Interviewer: What surface does the binder cover on the target, a DNA-binding HxlR family transcriptional regulator from Methanococcus voltae?

Designer: A largely acidic one. Glutamates and an aspartate line the helices and loops under the binder, with a histidine, a tyrosine and isoleucines among them and an arginine at one edge. The binder is a nanobody, a single antibody domain that makes contact mainly through three loops, CDR1 to CDR3. Nobody has measured binding here: the structures and the effects of every mutation are computed by a structure prediction model.

Interviewer: Here are the sequences, each numbered straight along its chain. The target, which may be one domain of the full protein: MILKSLSKSNMRKILEIIKEHEQIYFGELMDISEISKGALGRAIRELYELKIIGKKEVTGTYKFPRTYYYLTPIGKKAFEIFNLGDELDNEIMNFNVQVLENNGVIANKIENLEFSINNCEKKN
The starting nanobody: EVQLVESGGGLVQAGGSLRLSCVASGINLEDNSTAWYRQPPGNERDWVATIRRDRTYYADSVKGRFTVSRDNAKNTLYLQMNSLEPEDTATYYCWDYDNEIWGQGTLVTVSS

Modelled complex:
Amino acid sequence: MILKSLSKSNMRKILEIIKEHEQIYFGELMDISEISKGALGRAIRELYELKIIGKKEVTGTYKFPRTYYYLTPIGKKAFEIFNLGDELDNEIMNFNVQVLENNGVIANKIENLEFSINNCEKKN
Amino acid sequence: EVQLVESGGGLVQAGGSLRLSCVASGINLEDNSTAWYRQPPGNERDWVATIRRDRTYYADSVKGRFTVSRDNAKNTLYLQMNSLEPEDTATYYCWDYDNEIWGQGTLVTVSS
Repeated sequence: MILKSLSKSNMRKILEIIKEHEQIYFGELMDISEISKGALGRAIRELYELKIIGKKEVTGTYKFPRTYYYLTPIGKKAFEIFNLGDELDNEIMNFNVQVLENNGVIANKIENLEFSINNCEKKN
Repeated sequence: EVQLVESGGGLVQAGGSLRLSCVASGINLEDNSTAWYRQPPGNERDWVATIRRDRTYYADSVKGRFTVSRDNAKNTLYLQMNSLEPEDTATYYCWDYDNEIWGQGTLVTVSS
């Protein structure tokens, strides 16, 4: 399930690095992310199986063919999920501020009511 | 044919500065992704910094003290090391991700 995979702690970091590089070798990704080889390998396989990233073989003039990773159109859409998550977190924070303000207003109304009651009793 | 040659290592006192060079032949550093690694005595090689095109990346242990750069005309990679500490003592290697080629290394010793 794509949302479960994207919510894992390393996935956003990995996808941000791949996006910034447009195409990246495993070794570059491992160094820059500072994620262990095993954990990165598992994450890359998961992202590839979900079609979030692709891979391409490039033949150099000197060495064996090299594989780099890149974002697919699905992977580029993953940032909309991250952006929406960030927006919801901000909305939750704004709601909590609004609740604190409303509780302050309610407390002030209760205090004013007690004052009014006490004044009525005094008159007699 | 592809070769990376480091130079500029030496002995320096703690707090000092040193600039390492890595001259490349048989490849074009402008088009490649390259890095500095270091191997402290008796330890494994550790990643230090990566440069690709106009972007640079640093290991947390060297951020703010080391700067990687490239001179495309000389096909040379540089590592400017400032505020050196004894823990920076290591053999420094340049590495090319595209060809998986190491240089021979240059020794940096930081005395306390």
How do they meet?

Designer: In the starting model, the binder's Tyr37 and Tyr97 both hydrogen-bond to the target's Asp31. The binder's Trp47 lies against Asp31, Ile32 and Glu34, and its Glu100 forms a salt bridge with the target's Arg66. CDR2 covers Glu20, His21 and Gln23.

Interviewer: The first step is Arg52Lys, in CDR2. Arg52 packs against the target's His21 and Gln23 and hydrogen-bonds to the backbone of Gln23. Would the Arg52Lys variant hurt the binder's predicted grip on the target?

Designer: No, it is predicted to improve it, so Lys52 joins the incumbent. Lys52 keeps the bond to Gln23's backbone and the contact with His21, and adds a salt bridge with Glu28. That extra pairing of opposite charges is a likely reason.

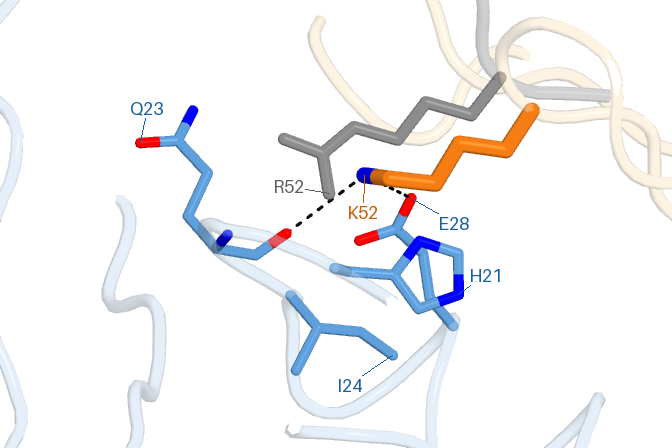
Arg52Lys near the target's His21, Gln23, Ile24 and Glu28, with the old side chain in gray, the new one in orange and the target's residues in blue. These views use one predicted model apiece and draw its polar contacts as dashes; the description keeps to bonds found in a majority of the models.

Interviewer: Next is Tyr97Phe, in CDR3. Tyr97 packs on the target's Gly27, Glu28 and Asp31, hydrogen-bonds to Asp31, and bonds through its own backbone to Arg66. Is the Tyr97Phe variant predicted to be a weaker or stronger partner?

Designer: Much weaker, according to the model, so the incumbent keeps Tyr97. Phe97 still packs on Gly27 and Glu28, and reaches Tyr25, but both hydrogen bonds are gone. Elsewhere, Glu100 loses its salt bridge with Arg66 and Trp47 its contact with Glu34. Phenylalanine is tyrosine without the hydroxyl, so losing the polar link to Asp31 probably matters.

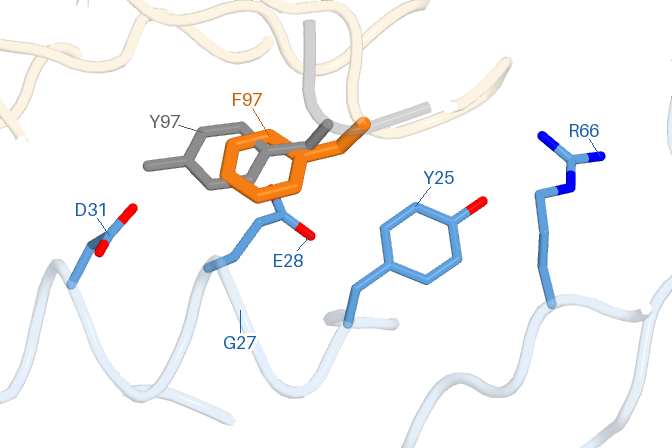
Tyr97Phe with the target's Tyr25, Gly27, Glu28, Asp31 and Arg66.

Interviewer: Now Ser33His, in CDR1, where Ser33 hydrogen-bonds to the target's Glu28. Is the predicted effect of Ser33His on affinity positive, negative or null?

Designer: Negative, by the prediction, and Ser33 stays. His33 keeps the hydrogen bond and packs on Glu28 as well, while Lys52 gains a bond to His21. However, Tyr97's backbone bond to Arg66 disappears. The larger side chain may disturb its surroundings, though that is only an inference.

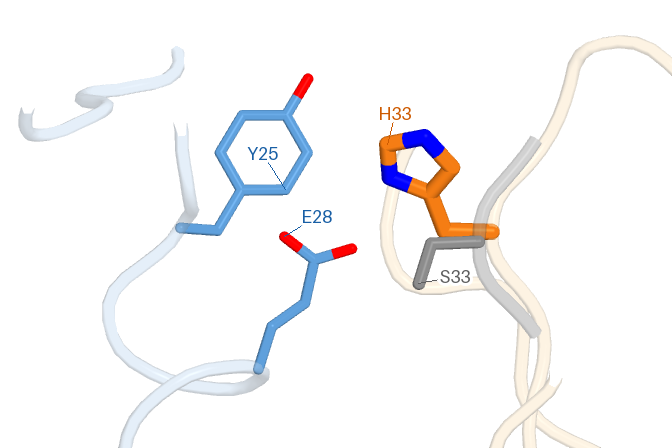
Ser33His with the target's Tyr25 and Glu28.

Interviewer: Arg55Glu returns to CDR2. Arg55 packs on the target's Glu20 and forms a salt bridge with it. Would the Arg55Glu variant hurt the predicted grip?

Designer: No, predicted binding holds about steady, and the incumbent is unchanged. Glu55 puts a negative charge near Glu20's own, which should be unfavorable, yet the prediction hardly moves. Arg55's salt bridge may therefore contribute little.

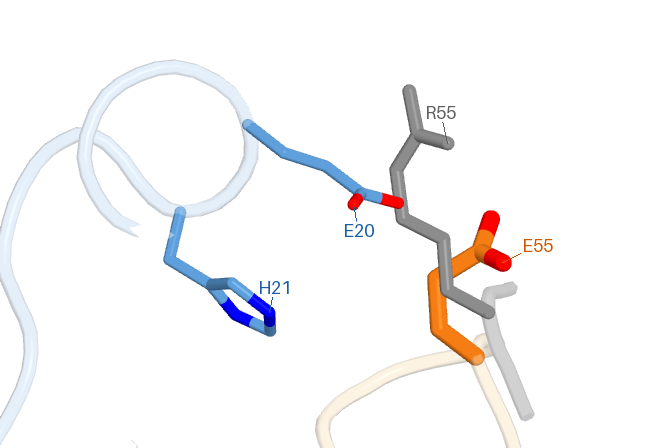
Arg55Glu with the target's Glu20 and His21.

Interviewer: Then Ile101Thr, in CDR3. Ile101 has no steady contact with the target. Is the Ile101Thr variant predicted to be a weaker or stronger partner?

Designer: Neither, as far as the model can tell, so Ile101 remains. Thr101 makes no steady contact either, which fits a position that has little to do with the target.

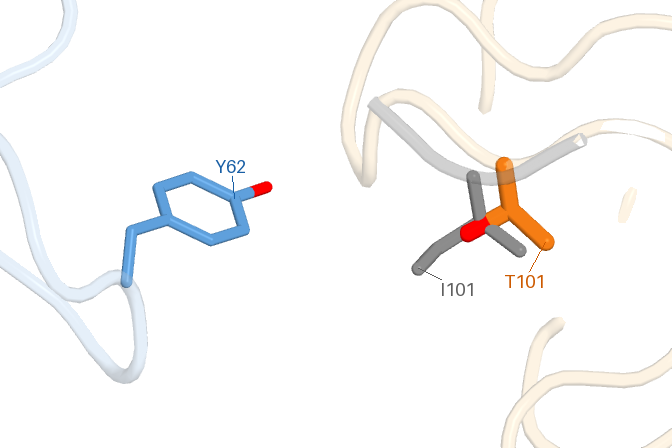
Ile101Thr with the target's Tyr62, the nearest residue drawn.

Interviewer: Position 97 comes up again with Tyr97Trp. Tyr97 still has its packing on Gly27, Glu28 and Asp31, its hydrogen bond to Asp31 and its backbone bond to Arg66. Is the predicted effect on affinity positive, negative or null?

Designer: Negative in the prediction, though less severe than with phenylalanine. The incumbent keeps Tyr97. Trp97 retains the backbone bond to Arg66 and the packing on Gly27 and Glu28, but loses Asp31 altogether, and Lys52 no longer packs on Glu28. Again, the missing hydrogen bond to Asp31 is a plausible cause.

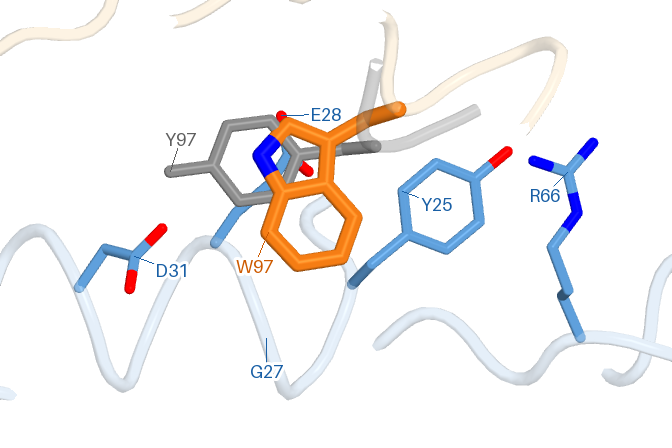
Tyr97Trp with the target's Tyr25, Gly27, Glu28, Asp31 and Arg66.

Interviewer: Thr50Asp is next, in CDR2. Thr50 only grazes the target's Asp31. Would the Thr50Asp variant hurt the predicted grip?

Designer: Yes, the model expects much weaker binding, and Thr50 stays. It doesn't settle on a reliable placement for the variant, so there are no new contacts to read. A charged side chain may simply be unwelcome at this spot.

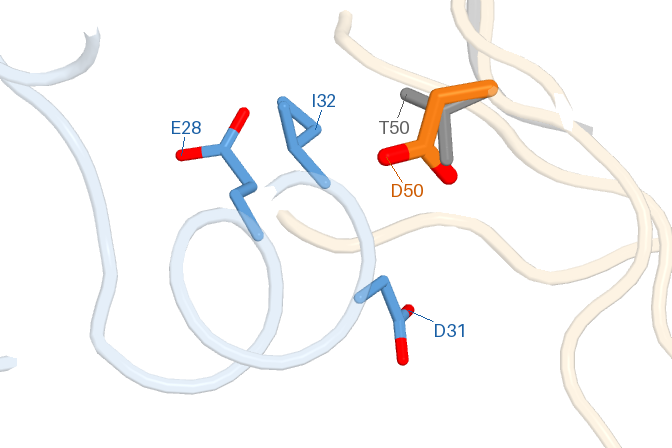
Thr50Asp laid onto the earlier design's pose, with the target's Glu28, Asp31 and Ile32.

Interviewer: Tyr97Leu swaps the same CDR3 tyrosine, with its contacts to Gly27, Glu28, Asp31 and Arg66, for a leucine. Is this variant predicted to be a weaker or stronger partner?

Designer: Far weaker, by the prediction, and the incumbent stands. The variant's pose is too uncertain to yield contacts. Leucine has neither an aromatic ring nor a hydroxyl, so it cannot replace the tyrosine's hydrogen bond to Asp31.

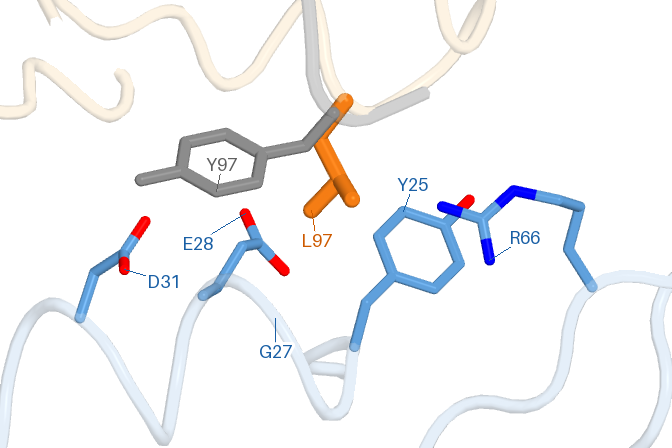
Tyr97Leu laid onto the earlier design's pose, with the target's Tyr25, Gly27, Glu28, Asp31 and Arg66.

Interviewer: Ser33Arg puts a long, positive side chain in CDR1, where Ser33 hydrogen-bonds to the target's Glu28. Is the predicted effect on affinity positive, negative or null?

Designer: Negative, and the predicted loss is large, so Ser33 stays. Opposite charges might suggest a good match with Glu28, but the model finds no dependable pose. As with histidine, size is a possible culprit.

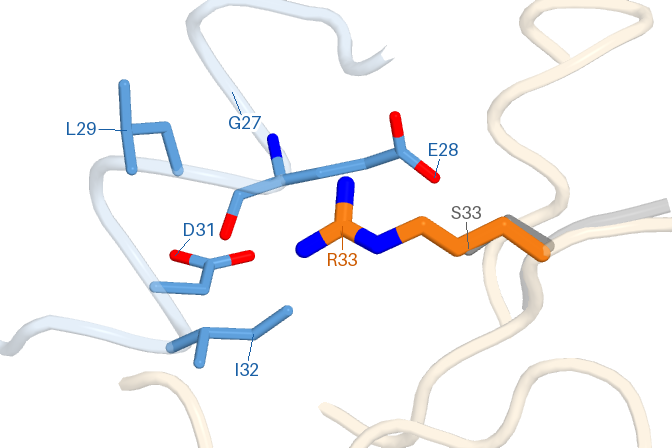
Ser33Arg laid onto the earlier design's pose, with the target's Gly27, Glu28, Leu29, Asp31 and Ile32.

Interviewer: Ile101Leu goes back to the CDR3 residue that has no steady target contact. Would this variant hurt the predicted grip?

Designer: No, predicted binding stays about level, and Ile101 is retained. Leu101 also lacks a steady contact. Polar or greasy, the side chain here seems to matter little to the target.

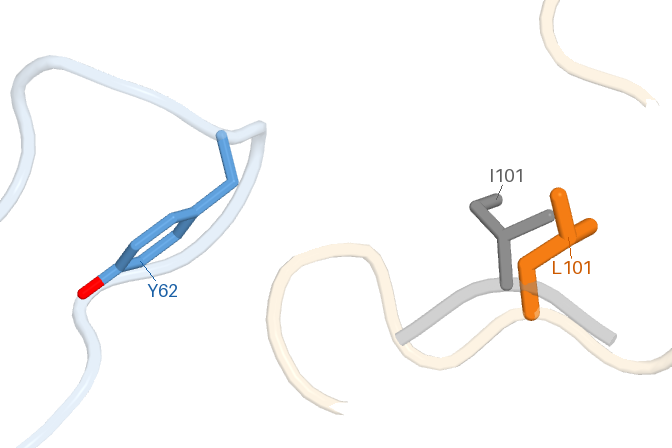
Ile101Leu with the target's Tyr62.

Interviewer: Tyr58Trp is in CDR2, where Tyr58 comes only marginally near the target's Glu34. Is the Tyr58Trp variant predicted to be a weaker or stronger partner?

Designer: Apparently neither, in the model's view, so Tyr58 stays. Trp58 has the same marginal contact with Glu34, so the interface offers no reason to expect a change.

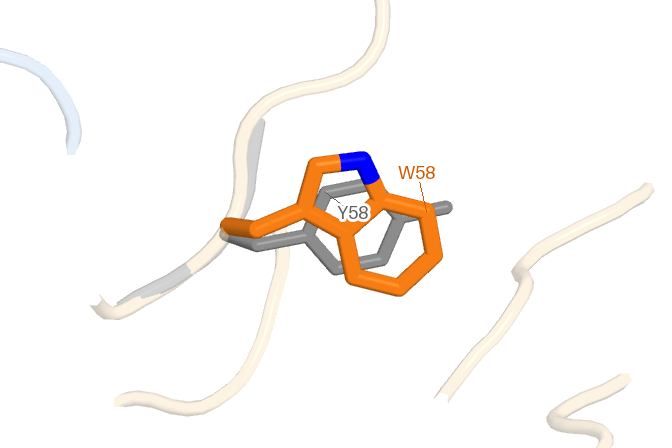
Tyr58Trp, at a position with no target residue close enough to draw.

Interviewer: Arg55Val replaces the CDR2 arginine that packs on and pairs with the target's Glu20. Is the predicted effect on affinity positive, negative or null?

Designer: Positive, by the prediction, and Val55 joins Lys52 in the incumbent. Val55 packs on His21 instead. Thr50 now packs on Ile32 and Lys52 on Ile24, while Tyr57 gives up a hydrogen bond to Glu20. A compact, nonpolar side chain may suit this spot better than a charged one.

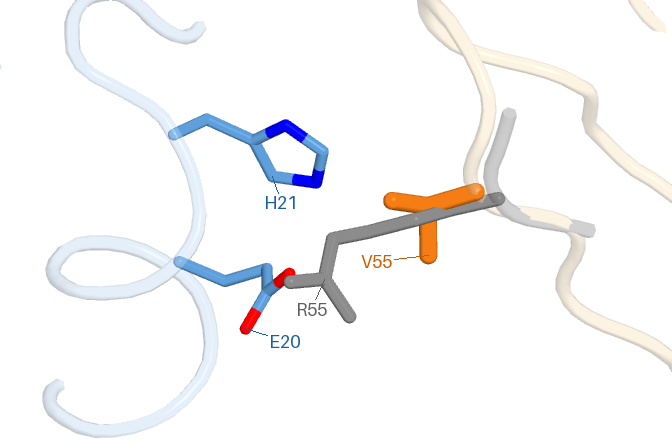
Arg55Val with the target's Glu20 and His21.

Interviewer: Asp98Arg reverses a charge in CDR3. Asp98 hydrogen-bonds to the target's Arg66 through its own backbone. Would the Asp98Arg variant hurt the predicted grip?

Designer: Yes, weaker binding is predicted, and Asp98 stays. Arg98 keeps the backbone bond and packs on Tyr25, but CDR2 loses three contacts: Thr50 with Ile32, Lys52 with Ile24 and Val55 with His21. Adding positive charge near Arg66 may be part of the problem.

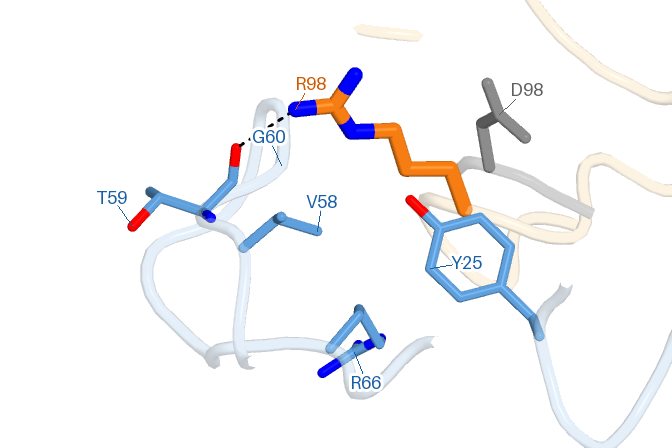
Asp98Arg with the target's Tyr25, Val58, Thr59, Gly60 and Arg66.

Interviewer: Thr50Lys revisits CDR2, where Thr50 now packs on the target's Ile32. Is this variant predicted to be a weaker or stronger partner?

Designer: Much weaker, the model predicts, so Thr50 remains. Once more there is no trustworthy pose to interpret. Aspartate and lysine carry opposite charges and both fare badly here, so the sign of the charge is unlikely to be the whole story; having a charge at all may be the trouble.

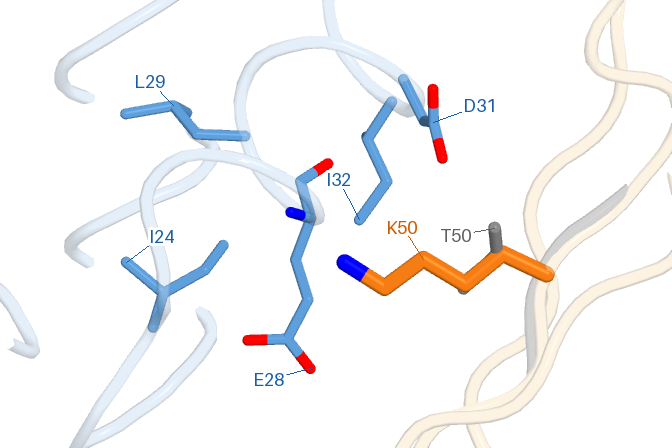
Thr50Lys laid onto the earlier design's pose, with the target's Ile24, Glu28, Leu29, Asp31 and Ile32.

Interviewer: Tyr57Lys is also in CDR2. Tyr57 hydrogen-bonds to the target's His21 and packs on His21 and Ile32. Is the predicted effect on affinity positive, negative or null?

Designer: Negative, with a large predicted loss, and Tyr57 stays. Lys57 gains a salt bridge with Glu20 and still packs on Ile32, but its contacts with His21 vanish. Lys52 also loses its salt bridge and packing with Glu28, and its contact with Ile24. One new charge pair apparently doesn't make up for the lost aromatic ring and its neighbors' contacts.

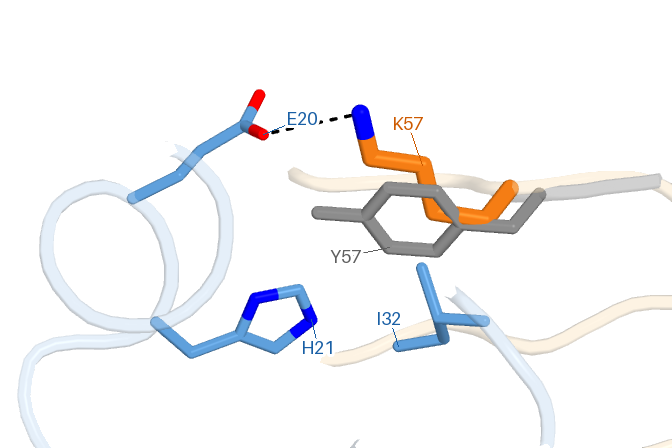
Tyr57Lys with the target's Glu20, His21 and Ile32.

Interviewer: Tyr58Ile takes the CDR2 residue that sits at the margin of Glu34 and makes it smaller and nonpolar. Would this variant hurt the predicted grip?

Designer: No, it is predicted to improve it, and Ile58 enters the incumbent. Its contact with Glu34 is as marginal as tyrosine's, so the contacts don't explain the gain.

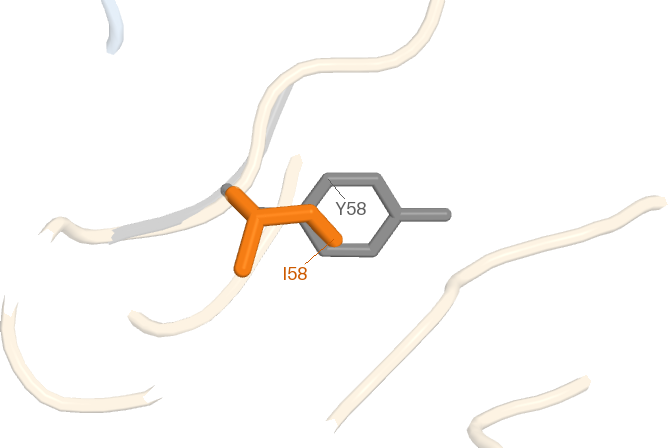
Tyr58Ile, again with no target residue close enough to draw.

Interviewer: That is the last step. Which design stands at the end?

Designer: The best is the starting nanobody with Arg52Lys, Arg55Val and Tyr58Ile, predicted to bind far better than the start. Its sequence: EVQLVESGGGLVQAGGSLRLSCVASGINLEDNSTAWYRQPPGNERDWVATIKRDVTYIADSVKGRFTVSRDNAKNTLYLQMNSLEPEDTATYYCWDYDNEIWGQGTLVTVSS

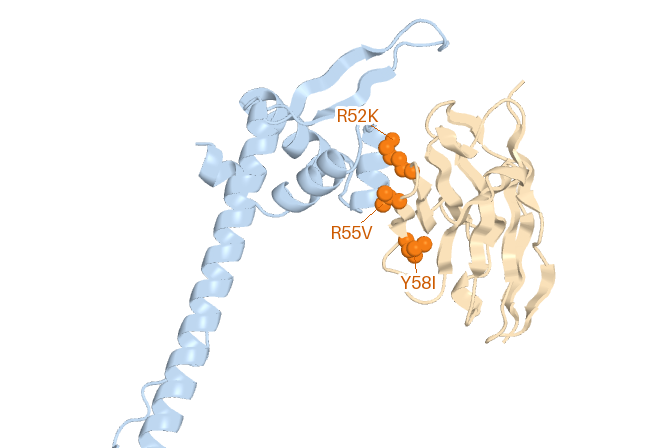
The whole complex, with the target in pale blue, the binder in pale orange and the changed side chains at positions 52, 55 and 58 as orange spheres.

Interviewer: So what does this target want from a binder?

Designer: The predictions favor a tyrosine at 97, whose hydroxyl can bond to Asp31; phenylalanine, tryptophan and leucine all do worse. They favor lysine at 52, which pairs with Glu28 while holding Gln23's backbone, and tyrosine at 57, against His21 and Ile32. Position 33 favors small, polar serine over histidine or arginine, and position 50 favors uncharged threonine over aspartate or lysine.

Interviewer: And the remaining positions?

Designer: At 55, valine is favored, and the salt bridge to Glu20 looks dispensable. At 98, aspartate is favored over arginine. Isoleucine is favored at 58 for reasons the contacts don't show, while 101 tolerates isoleucine, threonine or leucine. Tyr37, Trp47 and Glu100 touch Asp31, Ile32, Glu34 and Arg66 in the final model, but no step changes them, so their importance is untested. The main thing to avoid is scattering positive charge just because the surface is acidic: lysine helps at 52, yet at 50 and 57 it is predicted to cost a great deal, as is arginine at 33.